Nanobody mutations at the interface with a MarR family regulator

Target, a MarR family transcriptional regulator from Actinomycetaceae: MNQEKRAREIEQFFITITRASAALEVALKRDFGLSLGEYRVLDEVASTGEIGIRMGELAQSVIFSPSRLTHTYRRLASRNLVVRTPYEFDRRGGTITITDSGKELITKAQRVERALLRDIISDDISDEDLSVIIRVGSDVNTRLDEVEKRH

Starting nanobody, numbered sequentially rather than by an antibody scheme: EVQLVESGGRLVRTGGSLRLSCAASGFAFRRYSMGWFRQAPGKEREVVAAIFFSGGVTWHADSVKGRFTISRDNAKNTVYLQMNSLKPEDTAVYYCAAVRLFRRSASPYSYWGQGTQVTVSS

Every structure here, and every gain, loss or lack of change in binding, is computed rather than measured.

Round 1. What does R103S, in the nanobody's CDR3 loop, do? Result: Predicted affinity increases, and this variant becomes the current lead. Arginine lies against target N141 and forms a salt bridge with target D145, whereas serine only grazes target T142. Binder V57 also loses contact with target S131, so the contacts do not explain the gain.

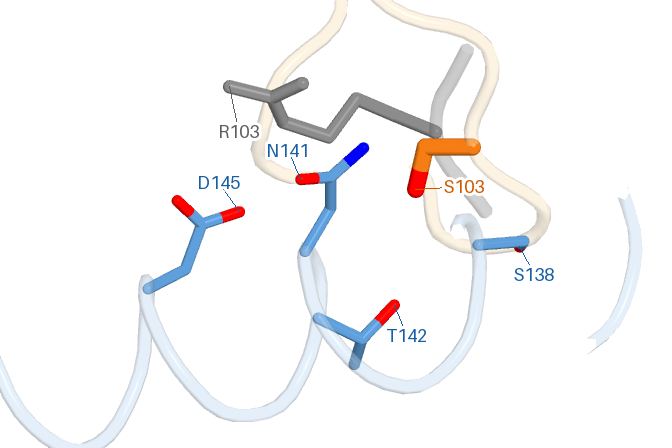
R103S near target S138, N141, T142 and D145, with the old side chain gray, the new one orange and target residues blue. Each close-up shows one of several predicted models, with close polar atoms joined by dashes; the text goes by what most predictions agree on, which may be fewer bonds.

Round 2. How does F52H+F102Y+R104F, spanning CDR2 and CDR3, fare? Result: It is predicted to impair binding. In the current lead, F52 rests on target I134, F102 rests on target S138, and R104 pairs with target D139. The variant cannot be placed reliably; more polar rings or the lost positive charge could be responsible.

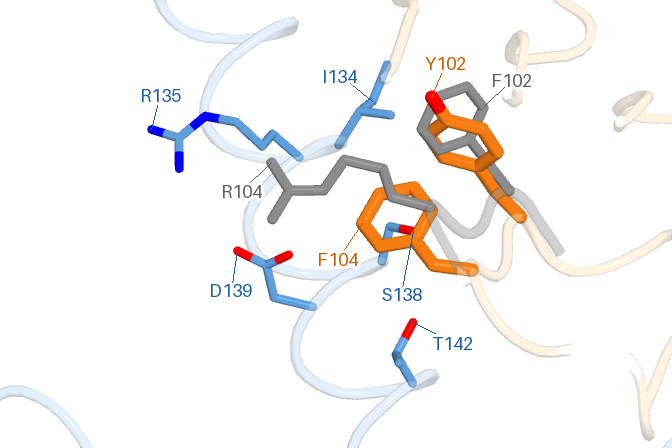
R104F and F102Y with target I134, R135, S138, D139 and T142.

Round 3. What about G56S+L101Y+S103R? Result: The calculation favors it, and all three mutations are carried forward. In CDR2, S56 brushes target S131 and I134, where glycine had no steady contact, and V57 regains target S131. Y101 lies against target I63 as leucine did, while R103 recovers target N141 and D145. Since serine outperformed arginine at 103 earlier, the gain probably comes from S56, the broader ring at 101, or both.

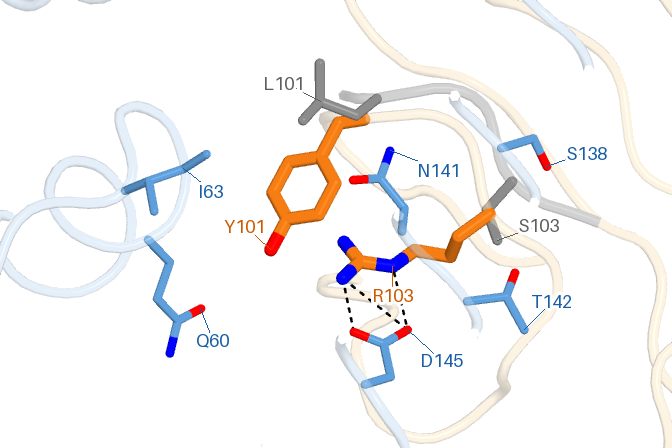
L101Y and S103R near target Q60, I63, N141 and D145.

Round 4. What follows from F52G in CDR2? Result: Predicted affinity decreases sharply. Glycine removes the ring that covers target I134, and no dependable binding arrangement emerges. This suggests that the hydrophobic contact helps anchor the loop.

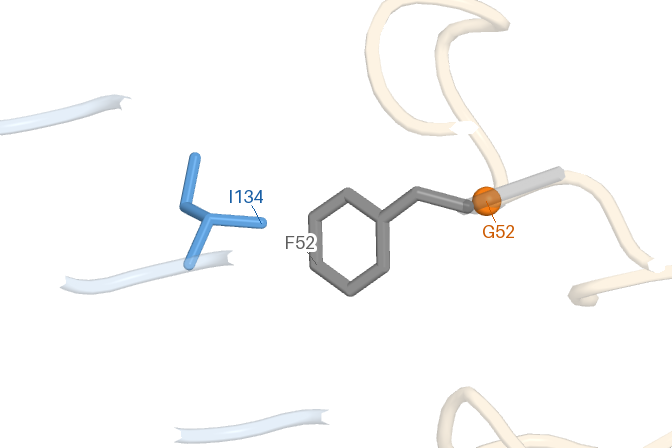
F52G beside target I134.

Round 5. How does R100S in CDR3 compare? Result: It is predicted to weaken binding greatly. R100 lies against target E44 and S61 and forms a salt bridge with the glutamate. The variant's placement is uncertain, but a short, neutral serine is unlikely to replace either the reach or the charge.

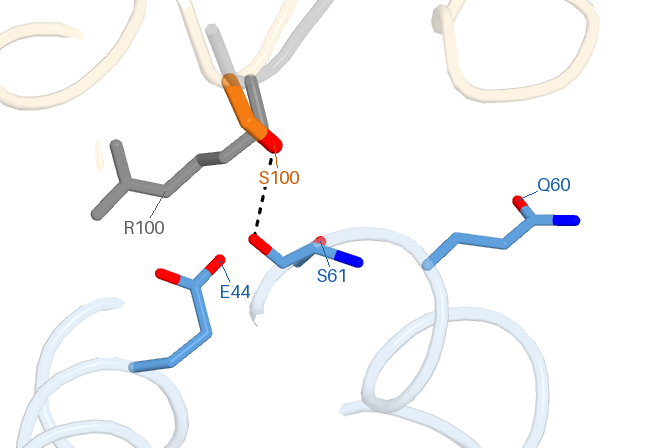
R100S with target E44, Q60 and S61.

Round 6. What happens with Y32T+S105F? Result: The pair is strongly disfavored by the calculation. Y32 in CDR1 hydrogen-bonds to target S61, and S105 in CDR3 sits against target D145. Threonine may be too short and phenylalanine too bulky, though there is no trustworthy model of the variant to check either idea.

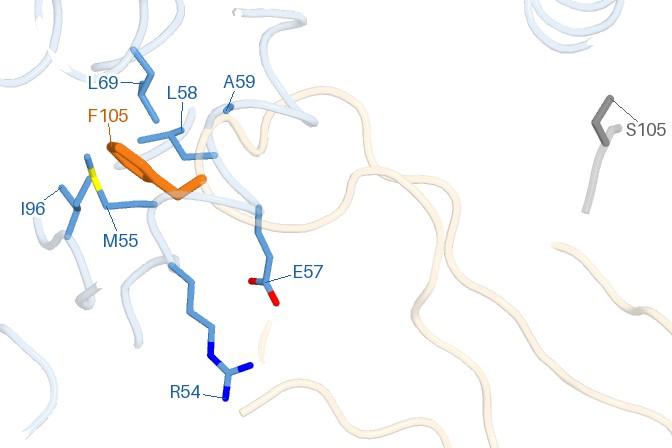
S105F laid onto the current lead's pose, with target residues including R54, M55, E57 and L58.

Round 7. What is the effect of R103E+R104K+P108G, all in CDR3? Result: Predicted affinity falls steeply. E103 puts a negative charge near target D145, arginine's former salt-bridge partner, and G108 keeps little of proline's contact with that aspartate. K104 preserves the salt bridge to target D139 and the backbone hydrogen bond to target T142, but loses arginine's packing. Repulsion is a plausible cause, though it is not isolated here.

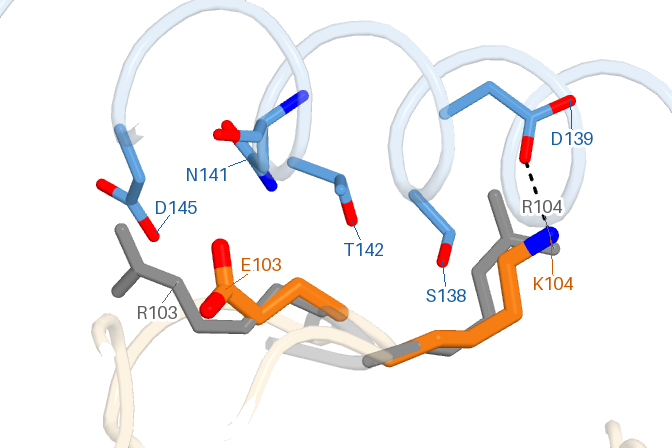
R103E and R104K near target D139, N141, T142 and D145.

Round 8. How does R31L+V57L+Y101H, one mutation per CDR, perform? Result: It is predicted to impair binding severely, and its position on the target is unresolved. L31 cannot form R31's salt bridges with target D43 and E44. The other mutations may also disturb the fit of V57 on target S131 and I134, and of Y101 on target I63.

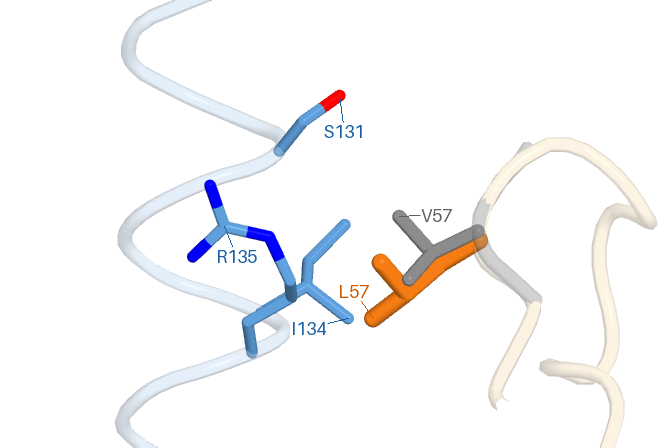
V57L overlaid on the current lead's pose, with target S131, I134 and R135.

Round 9. What does V57Q do alone? Result: The calculation strongly disfavors it. Valine nestles against target S131 and I134, while the glutamine variant yields no reliable complex. A compact, nonpolar side chain probably suits the target's isoleucine better than a long, polar one.

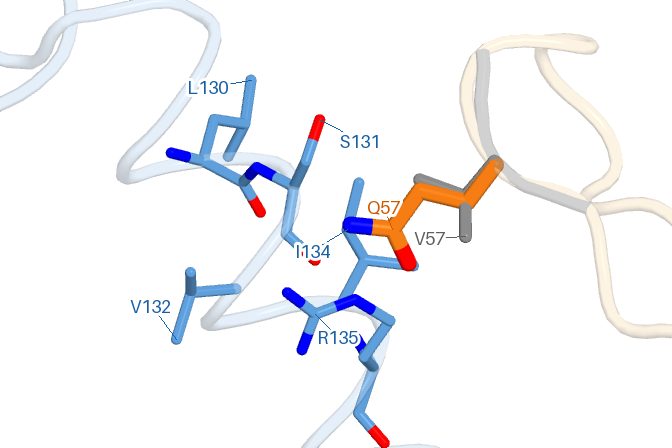
V57Q laid onto the current lead's pose, near target S131, I134 and R135.

Round 10. And R103W? Result: Predicted affinity decreases greatly. Tryptophan keeps the contact with target N141 and reaches target I63, but trades the salt bridge to target D145 for a hydrogen bond. Binder A28, Y32 and R100 gain bonds to target S47, E44 and D43, respectively. Meanwhile Y32 and R100 lose target S61, and F102 loses its backbone hydrogen bond to target N141. The large ring seems to shift the interface, at a cost the new contacts do not repay.

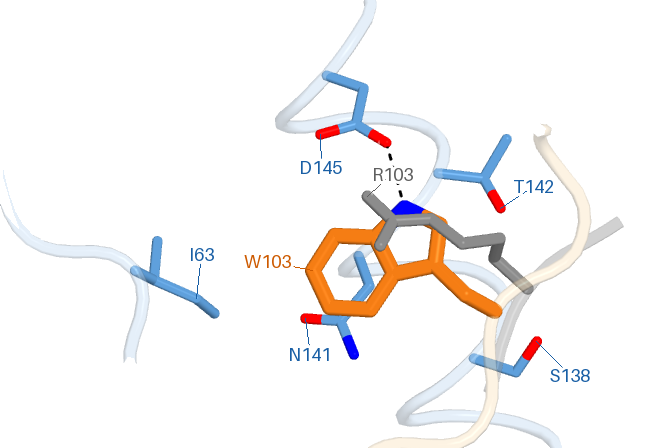
R103W with target I63, S138, N141, T142 and D145.

Round 11. What comes of V57Q+F102T? Result: Binding is predicted to weaken markedly, with no well-defined complex. F102 spans target I134 and S138, a surface threonine would probably cover less well. However, V57Q is already very costly alone, so the share due to F102T is unknown.

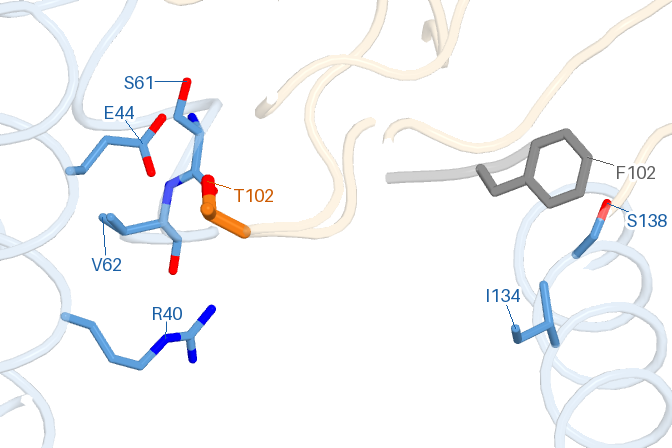
F102T overlaid on the current lead's pose, with target residues including E44, S61, I134 and S138.

Round 12. How does V57Q+S105Y fare? Result: It is heavily disfavored by the calculation and cannot be positioned with confidence. Tyrosine may crowd the spot where S105 meets target D145, but replacing the valine beside target S131 and I134 could account for the loss by itself.

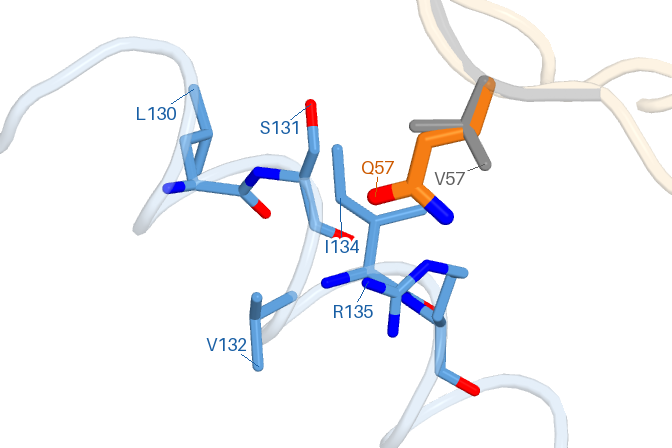
V57Q from this pair, laid onto the current lead's pose near target S131, I134 and R135.

Round 13. What about R31I+S105E+P108G? Result: Predicted affinity drops a long way. I31 still touches target S47 but loses the salt bridges to target D43 and E44. E105 rests on target T142 rather than D145, close to the like charge of target E146, and G108 only skims target D145. Hydrogen bonds from Y32 to target S61 and R104 to target T142 also disappear. A poorer charge match with this acidic surface likely contributes.

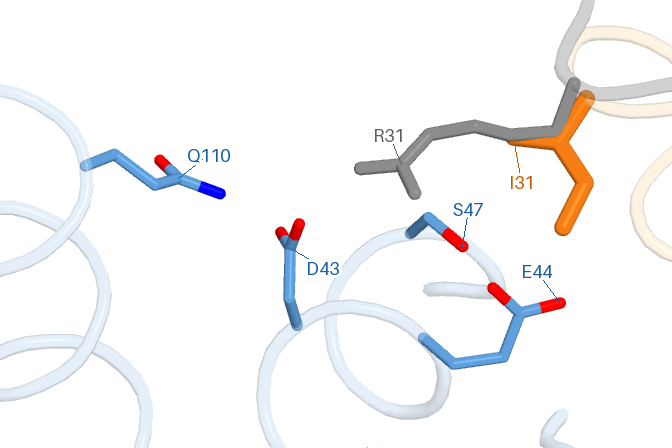
R31I with target D43, E44, S47 and Q110.

Round 14. What happens with F52H+Y101L+R103E? Result: It is predicted to impair binding greatly. The mutations put a polar ring at the contact with target I134, return leucine to the one with target I63, and reverse the charge facing target D145. Any could contribute, and the variant's own contacts are too uncertain to read.

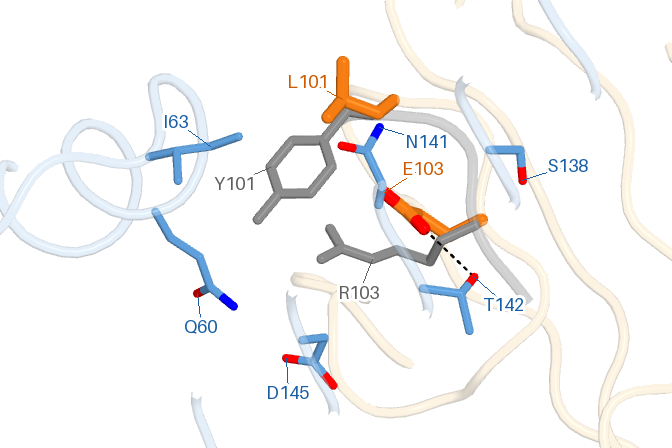
R103E and Y101L near target Q60, I63, N141 and D145.

Round 15. How does Y32N+R103N compare? Result: Predicted affinity is essentially unchanged, and the current lead stays. N32 loses tyrosine's hydrogen bond to target S61. N103 gives up the salt bridge but hydrogen-bonds to target T142, D145 and the backbone of N141. Both mutations may be tolerated, or a gain at one may offset a loss at the other.

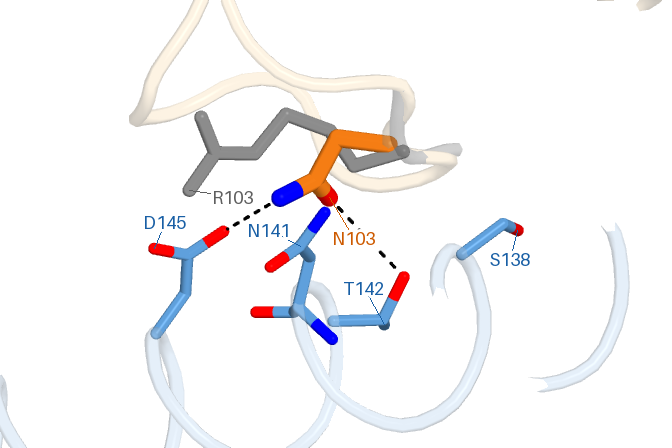
R103N with target S138, N141, T142 and D145.

Round 16. What does R30Y+P108A do? Result: It is predicted to strengthen binding, and both mutations join the current lead. In CDR1, Y30 lightly touches target S47, where arginine had no steady partner. A108 exchanges proline's packing against target D145 for glancing contacts with target Q60 and D145. Such faint contacts leave the gain unexplained.

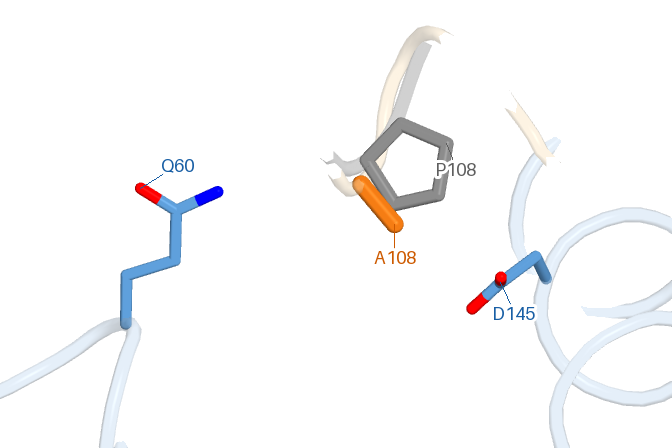
P108A with target Q60 and D145.

Round 17. What is the effect of F102Y+A106P in CDR3? Result: Predicted affinity decreases. Y102 still covers target I134 and S138 but loses the backbone hydrogen bond to target N141. Binder R31 loses its salt bridge to target E44, and Y101 its hydrogen bond to the backbone of target S61. Position 106 has no steady contact either way, so proline may act through loop shape, or the added hydroxyl at 102 may disturb the fit.

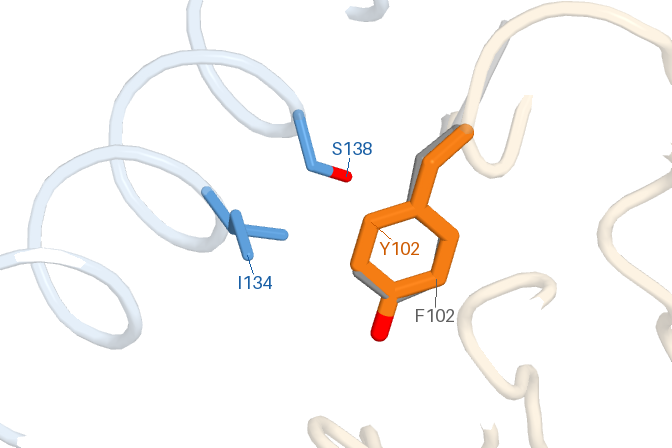
F102Y beside target I134 and S138.

Round 18. How does R103E+R104K perform? Result: The calculation strongly disfavors it and gives no reliable complex. Glutamate would be expected to repel target D145. Lysine keeps a positive charge for target D139 but may not reproduce R104's contacts with target S138 and T142. Their separate effects remain unknown.

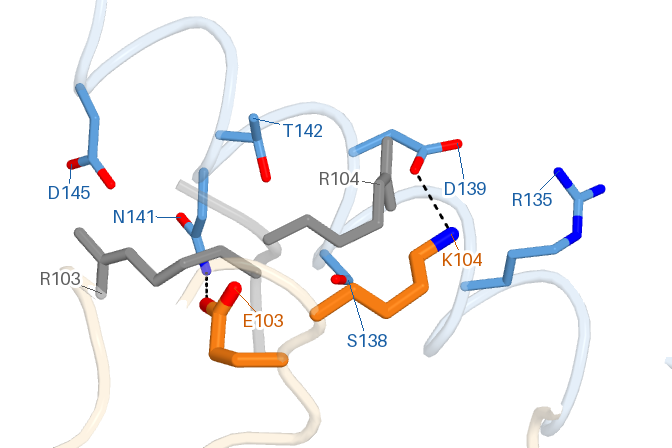
R103E and R104K near target S138, D139, T142 and D145.

The best design is the one from round 16, which carries R30Y+G56S+L101Y+P108A and is predicted to bind far better than the start: EVQLVESGGRLVRTGGSLRLSCAASGFAFYRYSMGWFRQAPGKEREVVAAIFFSGSVTWHADSVKGRFTISRDNAKNTVYLQMNSLKPEDTAVYYCAAVRYFRRSASAYSYWGQGTQVTVSS

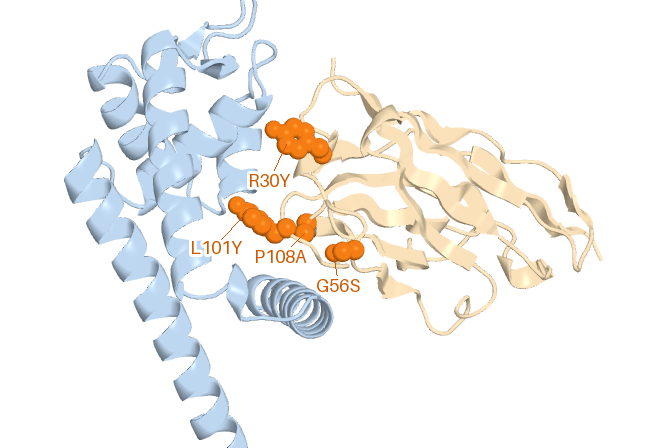
The final complex, with the target pale blue, the binder pale orange and side chains that differ from the start as orange spheres.

What does this target want from a binder? The predictions favor positive charges facing its acidic helices: binder R31 at target D43 and E44, R100 at target E44, and R104 at target D139. They also favor nonpolar cover for target I134, supplied by binder F52, V57 and F102. Single mutations support F52, V57 and R100 most directly.

Binder position 103 is less strict. Arginine pairs with target D145, yet serine and asparagine also appear in variants that fare well. Around this core, the favored design has Y101 against target I63, a small polar S105 at target D145, and Y30, S56 and A108 at the margins, none of them tested alone.

The predictions argue against removing the ring at binder position 52, placing glutamine at 57, shortening R100 to serine or putting tryptophan at 103. On the evidence of combined mutations, they also disfavor losing the charge at 31, glutamate at 103 or 105, and large rings at 105.